The site on beta-soluble NSF attachment protein poses a mixed chemical problem. Its helices carry acidic side chains beside a hydrophobic patch, and a neighbouring strand exposes backbone groups, so a binder must cover nonpolar surface while finding partners for the polar groups it buries.

Target sequence: MDNSGKEKEAIQLMADADKKVKTSGSFLGGMFGGPHKVEEACEMYCRAANMFKMAKNWNAAGNAFCQAARIHMQLQNKHDSATSFIDAGNAFKKADPSEAIKCLNAAVDIYTDMVRQTCVCVSTRHACGCTCV

Starting nanobody sequence: QVQLQESGGGLEQPGGSLRLSCATSGVNFIIYFKGWYRQAPGKQRELVATFIEDEIIIYADFVEGRFTISRDNAKNTVYLQMNGLRPEDTAVYYCHAVLRHLSSYRSREYWGQGTQVTVSS

Co-folded model of the target and the binder:
Amino acid sequence: MDNSGKEKEAIQLMADADKKVKTSGSFLGGMFGGPHKVEEACEMYCRAANMFKMAKNWNAAGNAFCQAARIHMQLQNKHDSATSFIDAGNAFKKADPSEAIKCLNAAVDIYTDMVRQTCVCVSTRHACGCTCV
Amino acid sequence: QVQLQESGGGLEQPGGSLRLSCATSGVNFIIYFKGWYRQAPGKQRELVATFIEDEIIIYADFVEGRFTISRDNAKNTVYLQMNGLRPEDTAVYYCHAVLRHLSSYRSREYWGQGTQVTVSS
Repeated sequence: MDNSGKEKEAIQLMADADKKVKTSGSFLGGMFGGPHKVEEACEMYCRAANMFKMAKNWNAAGNAFCQAARIHMQLQNKHDSATSFIDAGNAFKKADPSEAIKCLNAAVDIYTDMVRQTCVCVSTRHACGCTCV
Repeated sequence: QVQLQESGGGLEQPGGSLRLSCATSGVNFIIYFKGWYRQAPGKQRELVATFIEDEIIIYADFVEGRFTISRDNAKNTVYLQMNGLRPEDTAVYYCHAVLRHLSSYRSREYWGQGTQVTVSS
């Protein structure tokens, strides 16, 4: 499969998204339409991530989803941040399982904070345990 | 269009059991969270149990091993088996899902209509 064109397009899209975030000035409502541009940047990161997935560059896809997740967190969009970290983890599973675990743990942490739980029991295919904060 | 359909609520005695079901209708979506919340009169809605995707289950601490969440992915259905019911479990139980349609880059939150669970001594 020839995916080099999609990978190059995804790299350019990442660069364009980074530029939009930088030129917004501030996440608190920058002078150049800040929140709108940052939300557009998140969409661009997600599109880039999907293009990296089509090119089977799993690490780049995971990194792109992580960028979207961090921006969503800065915008206080916790649901979107958690789901973006899940997408990142699923991409990393194919290339870097330790990074996948970090991303999934980040999603769990965001979710438990949203529901204001101090103790949760987590059950996975390989492990079962409860943690308290 | 995504819809959540709940069933299985009712009246029970303390120590009794109930099994709740929630089917998700629709196609072409990724499910991130799917589970159960409850709301007792005069209280805020609180998590009971949820799946994060297919592999991770979170239970609230008050569950204390009495409830078990399970799923049938072929039917897009989650179940809550509630054993050892107590009067304080009396609440409206809501199915909850966060999912994304494959054509969208953003997820959305969905709630069922709620099913009443009453535990009376």

All structures and binding effects described here are computed with a model, not measured. Residues are numbered sequentially along each chain, without an antibody numbering scheme.

In the starting design, CDR1 lies against the target helix bearing Thr83 and Ile86, CDR2 pairs with the target strand at Cys121 and Ser123, and CDR3 reaches target Glu43, His79 and Asp80. Each variant is made from, and compared with, the best design so far, called the reference.

## Variant 1: positions 58 and 100

Changing isoleucine 58 to leucine and arginine 100 to asparagine greatly reduces predicted binding. In the reference, binder Ile58 rests on target Val120, and binder Arg100 only grazes target Asp87. The model cannot place the variant reliably, so the contacts do not show whether the altered branching or the lost charge matters more. The starting design remains the reference.

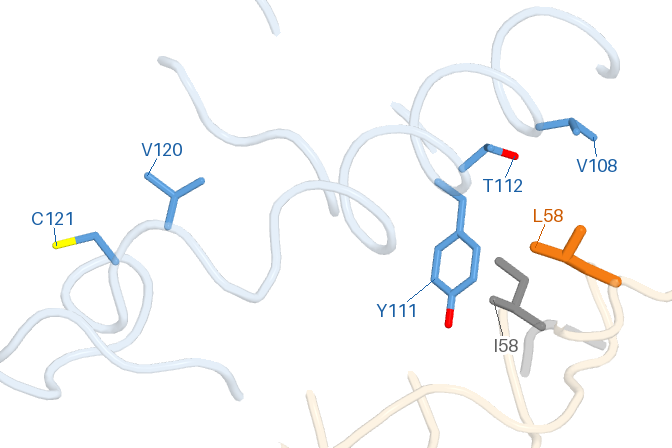
Isoleucine 58 to leucine, with the old side chain in gray, the new one in orange and target residues, including Tyr111 and Val120, in blue. Only one of the repeated predictions is pictured each time, with dashes for its possible hydrogen bonds; some don't hold up in repeat predictions, and the text doesn't count them.

## Variant 2: position 59

Tyrosine 59 to phenylalanine improves predicted binding. Both versions of this CDR2 residue form a backbone hydrogen bond with target Cys121. Removing the hydroxyl may suit the ring to fairly nonpolar surroundings, although the unchanged contact does not explain the gain. Phe59 is carried forward.

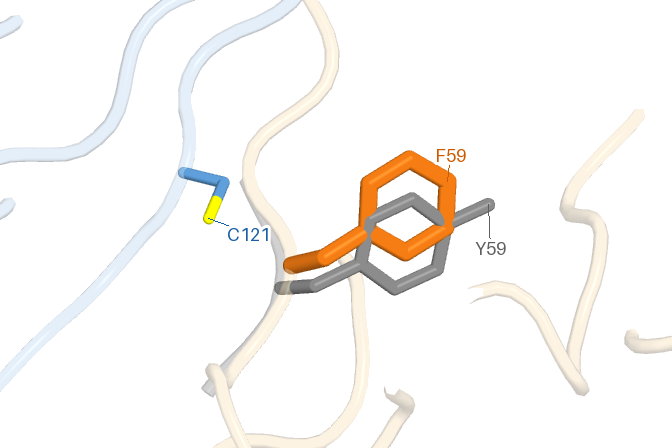
Tyrosine 59 to phenylalanine beside target Cys121.

## Variant 3: position 105

With tyrosine 105 changed to glutamate, the nanobody is much less likely to bind, by the model. The CDR3 tyrosine lies against target Cys46 and Arg47, whereas glutamate hardly reaches Arg47 despite its complementary charge. Binder Ser107 also loses its backbone hydrogen bond to target Asp80 and its contact with Thr83, suggesting that the ring helps position the loop. The change is dropped.

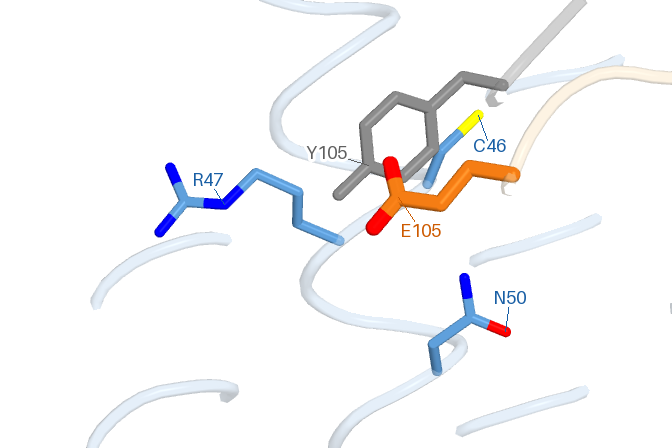
Tyrosine 105 to glutamate with target Cys46, Arg47 and Asn50.

## Variant 4: positions 58 and 98

Isoleucine 58 to phenylalanine, together with valine 98 to isoleucine, is expected to enhance affinity. In CDR2, Ile58 touches target Tyr111 and Val120, and the larger ring extends this to Val108, Thr112 and Val122, spanning helix and strand. In CDR3, Ile98 sits against target His79 as valine does. Elsewhere, binder Tyr105 gains contact with target His72, binder Ile52 loses its packing against target Val108, and binder Glu109 loses a hydrogen bond to His79.

Fuller coverage of the hydrophobic patch is a plausible reason for the gain, but neither change can be credited alone. Both enter the reference.

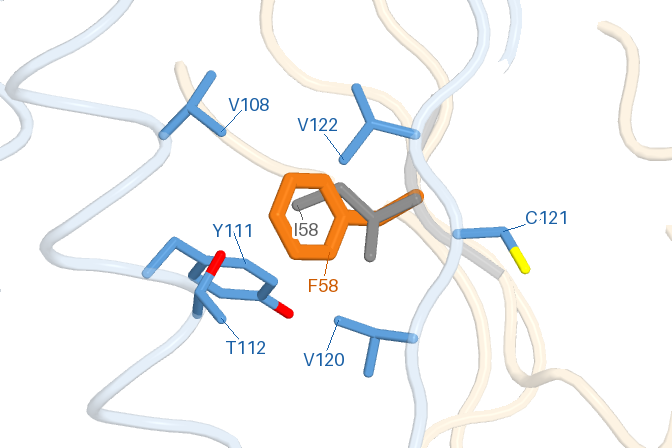
Isoleucine 58 to phenylalanine among target Val108, Tyr111, Thr112, Val120 and Val122.

## Variant 5: position 52

Predicted binding improves when isoleucine 52 is changed to leucine. The CDR2 isoleucine only skims target Ile86, Val108 and Tyr111, while leucine settles against Ile86. Moving the branch point farther from the backbone probably gives a closer fit at the same size, although binder Phe58 gives up its contact with target Thr112. Leu52 is kept.

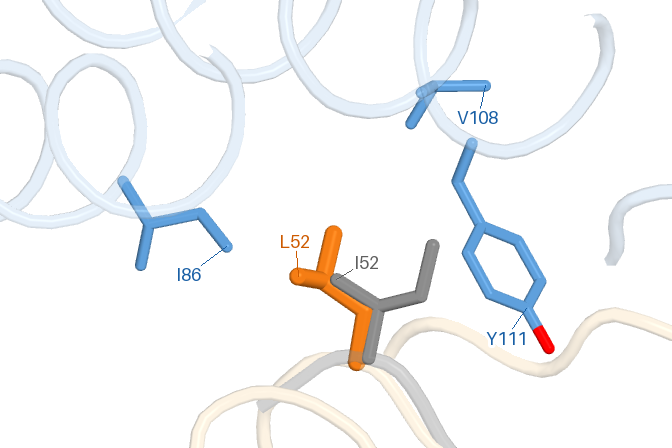
Isoleucine 52 to leucine with target Ile86, Val108 and Tyr111.

## Variant 6: positions 59 and 106

Phenylalanine 59 to methionine, combined with arginine 106 to lysine, sharply reduces predicted binding. In this reference, binder Phe59 makes its backbone hydrogen bond to target Cys121 and lies against Cys121 and Cys128. Methionine loses these interactions and merely brushes target Val120. In CDR3, lysine keeps the salt bridge to target Glu39 but not the one to Asp80, perhaps because its amine cannot span both acids as a guanidinium group can.

Either loss could be responsible, and a regained hydrogen bond from binder Glu109 to target His79 does not compensate. Neither change is retained.

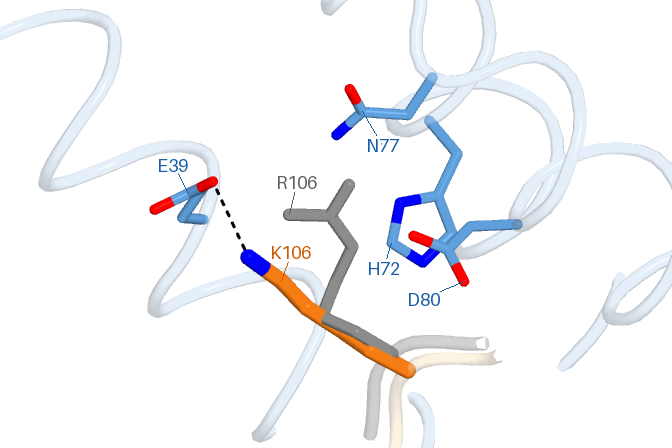
Arginine 106 to lysine with target Glu39, His72, Asn77 and Asp80.

## Variant 7: position 32

Changing tyrosine 32 to phenylalanine is expected to reduce affinity. The CDR1 ring still covers target Thr83 and Ile86, but its contact and hydrogen bond with Asp87 disappear. Since only the hydroxyl is removed, that bond is the likely source of the difference. Tyr32 stays.

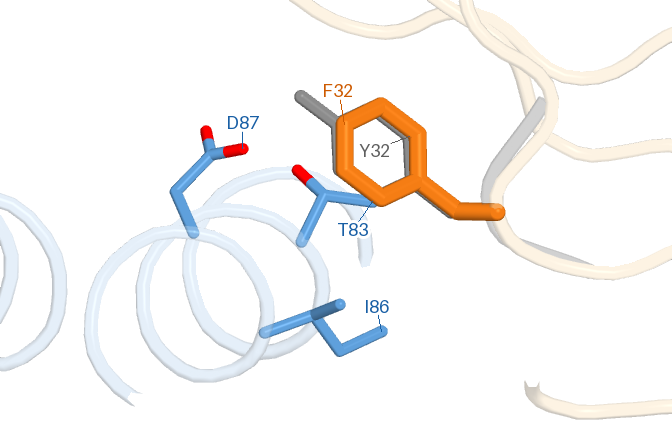
Tyrosine 32 to phenylalanine beside target Thr83, Ile86 and Asp87.

## Variant 8: positions 57 and 58

Isoleucine 57 to threonine and phenylalanine 58 to isoleucine together leave predicted binding essentially unchanged. Binder residue 57 keeps its hydrogen bond to target Ser123, which involves only backbone atoms. Binder Ile58 contacts target Val108, Tyr111 and Thr112 but lacks the ring's packing against Val120 and Val122, while binder Phe59 gains contact with Ser123.

An aromatic residue at position 58 therefore appears dispensable, at least alongside Thr57, although the changes may offset each other. The reference keeps Ile57 and Phe58.

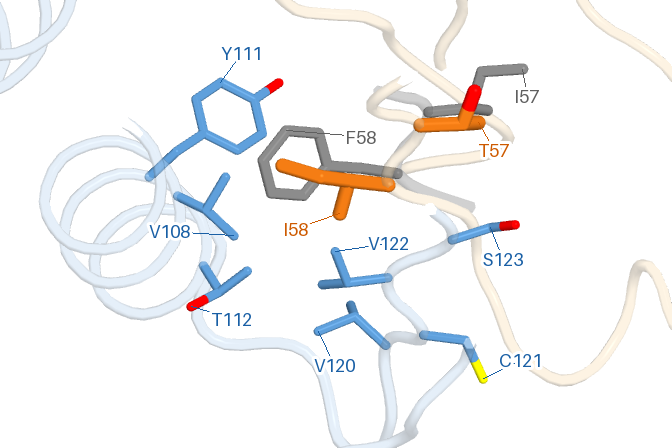
Phenylalanine 58 to isoleucine and isoleucine 57 to threonine, with target residues including Val108, Tyr111, Val120 and Ser123.

## Variant 9: position 98

By the model, isoleucine 98 to tyrosine makes binding far less likely. Binder Ile98 rests against target His79, and the variant has no dependable docked arrangement. Because valine and isoleucine are both accommodated here, the tyrosine ring may simply be too bulky. Ile98 is retained.

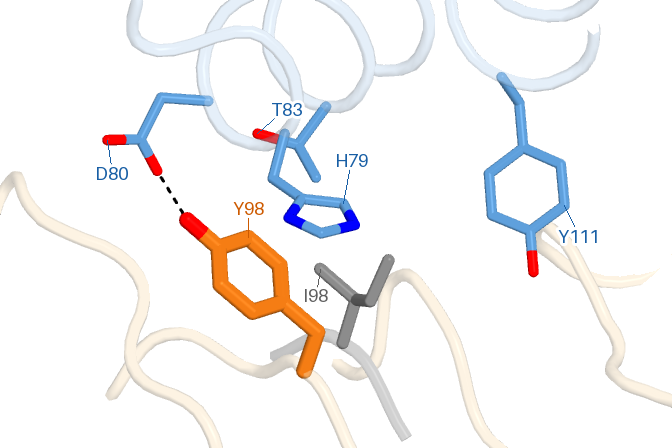
Isoleucine 98 to tyrosine with target His79, Asp80, Thr83 and Tyr111.

## Variant 10: positions 105 and 109

Changing tyrosine 105 to arginine and glutamate 109 to serine brings a large reduction in predicted binding. In the reference, these CDR3 residues contact target Glu43 and His79, respectively. Arginine could in principle pair with Glu43, but the modelled complex is too uncertain to show new contacts or to separate the two effects. Both changes are discarded.

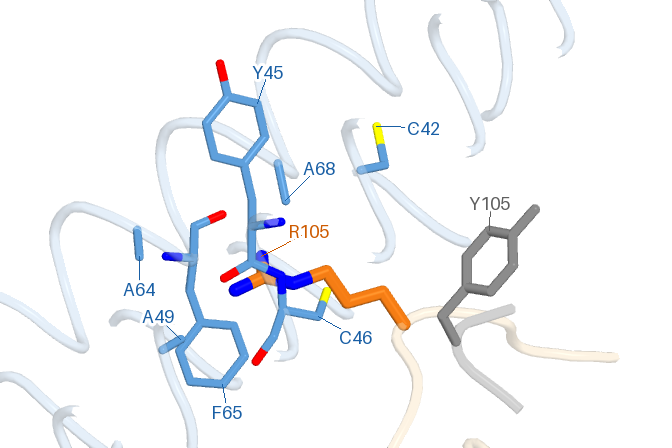
Tyrosine 105 to arginine, overlaid on the earlier design's pose, with target residues including Cys42, Tyr45, Cys46 and Phe65.

## Variant 11: positions 98 and 107

Isoleucine 98 to alanine, paired with serine 107 to leucine, is expected to reduce affinity greatly. Binder Ser107 hydrogen-bonds to target Asp80 through both backbone and side chain, and it touches Thr83. Leucine adds bulk and has no hydroxyl, while alanine at binder position 98 offers less surface to target His79. Either could unsettle CDR3, but the variant's placement is unresolved. The reference stands.

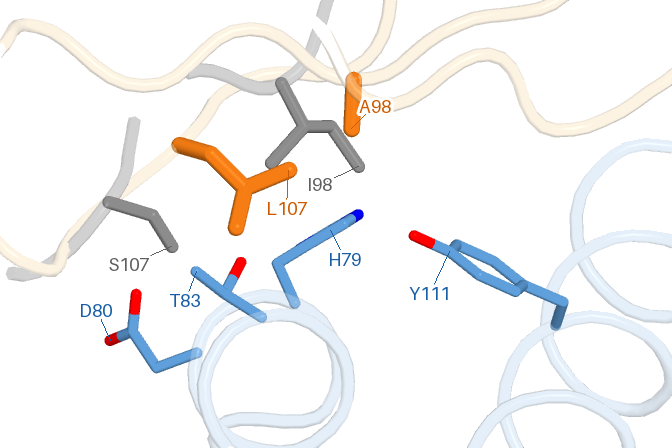
Serine 107 to leucine and isoleucine 98 to alanine, with target His79, Asp80, Thr83 and Tyr111.

## Variant 12: position 32

Predicted binding is strongly reduced by changing tyrosine 32 to threonine. No reliable complex emerges for comparison. Threonine retains a hydroxyl but is probably too short to reach target Asp87 while covering Thr83 and Ile86. The milder loss with phenylalanine suggests that the ring contributes in its own right. Tyr32 remains in the reference.

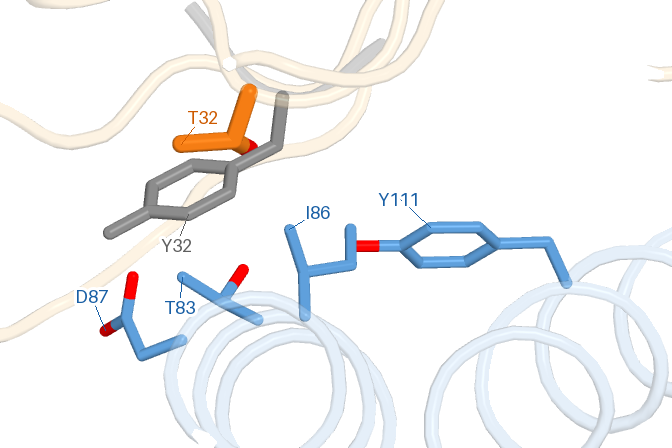
Tyrosine 32 to threonine with target Thr83, Ile86, Asp87 and Tyr111.

## Variant 13: position 109

Glutamate 109 to threonine leaves the nanobody much less likely to bind, according to the model. Binder Glu109 lies against target His79 and hydrogen-bonds to it in some related designs. A short, neutral side chain may lack the reach or charge for this role, though the variant cannot be positioned well enough to confirm this. The change is not adopted.

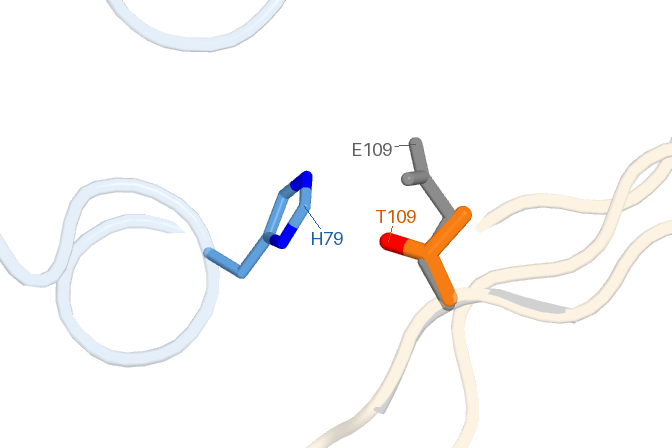
Glutamate 109 to threonine, overlaid on the earlier design's pose, beside target His79.

## Variant 14: positions 32 and 105

Together, tyrosine 32 to asparagine and tyrosine 105 to glycine greatly reduce predicted binding. They remove the CDR1 ring that covers target Thr83, Ile86 and Asp87 and the CDR3 ring that meets target Glu43. The new contacts cannot be assigned with confidence, but the result agrees with the single replacements at each position. Both tyrosines stay.

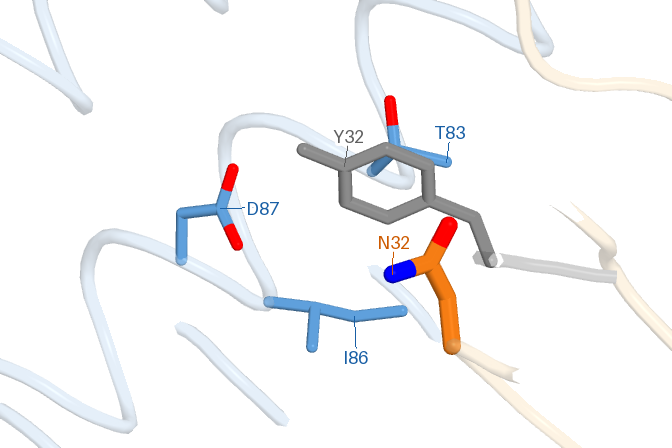
Tyrosine 32 to asparagine with target Thr83, Ile86 and Asp87.

## Variant 15: position 105

Tyrosine 105 to aspartate is expected to reduce affinity by a large margin. Where the binder's ring rests on target Glu43, aspartate brings a negative charge close to that acid. Repulsion probably contributes, but the similar result with glutamate points to loss of the ring as a shared cause. The reference is unchanged.

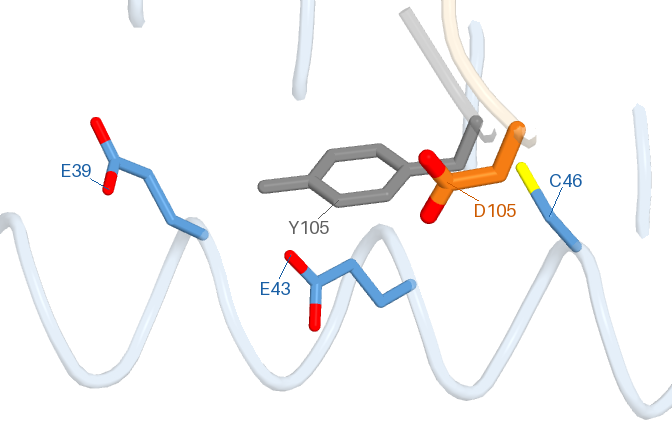
Tyrosine 105 to aspartate with target Glu39, Glu43 and Cys46.

## The resulting design

The best design overall is variant 5, which carries Leu52, Phe58, Phe59 and Ile98. Its predicted binding is greatly improved over the start, and its interface is modelled with confidence.

Final nanobody sequence: QVQLQESGGGLEQPGGSLRLSCATSGVNFIIYFKGWYRQAPGKQRELVATFLEDEIIFFADFVEGRFTISRDNAKNTVYLQMNGLRPEDTAVYYCHAILRHLSSYRSREYWGQGTQVTVSS

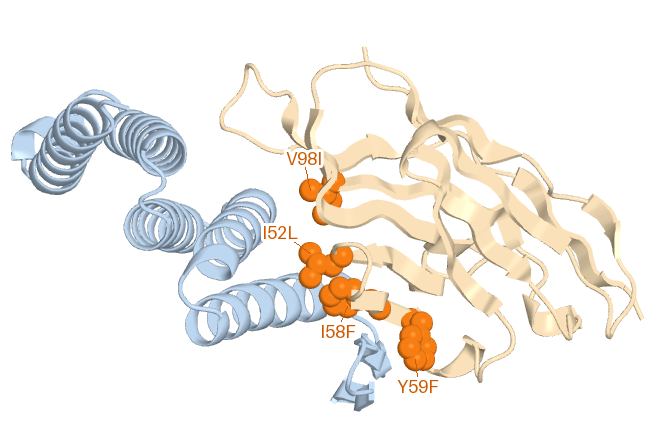
The whole final complex, with the target in pale blue, the binder in pale orange and side chains that differ from the start as orange spheres.

## What the predictions favor

In CDR2, the predictions favor backbone pairing of binder residues 57 and 59 with target Ser123 and Cys121, supported by hydrophobic side chains. Leucine at 52 fits against target Ile86, and phenylalanine is preferred to tyrosine at 59. Position 58 covers the patch around target Val108 and Tyr111 with phenylalanine, or about equally well with isoleucine when binder Thr57 accompanies it. In CDR1, position 32 is best served by tyrosine, with a ring for target Thr83 and Ile86 and a hydroxyl for Asp87.

In CDR3, the favored pattern is a medium aliphatic residue at 98 and glutamate at 109 against target His79, with tyrosine at 105 near target Glu43. Binder Arg106 and Ser107 supply charge and hydrogen bonds to target Asp80, although neither is changed in isolation. The predictions argue against removing the ring at binder position 32, placing an acid at 105, enlarging 98 to tyrosine or shortening 109 to threonine, and they suggest caution with any change that disturbs the strand pairing or the bonds to target Asp80.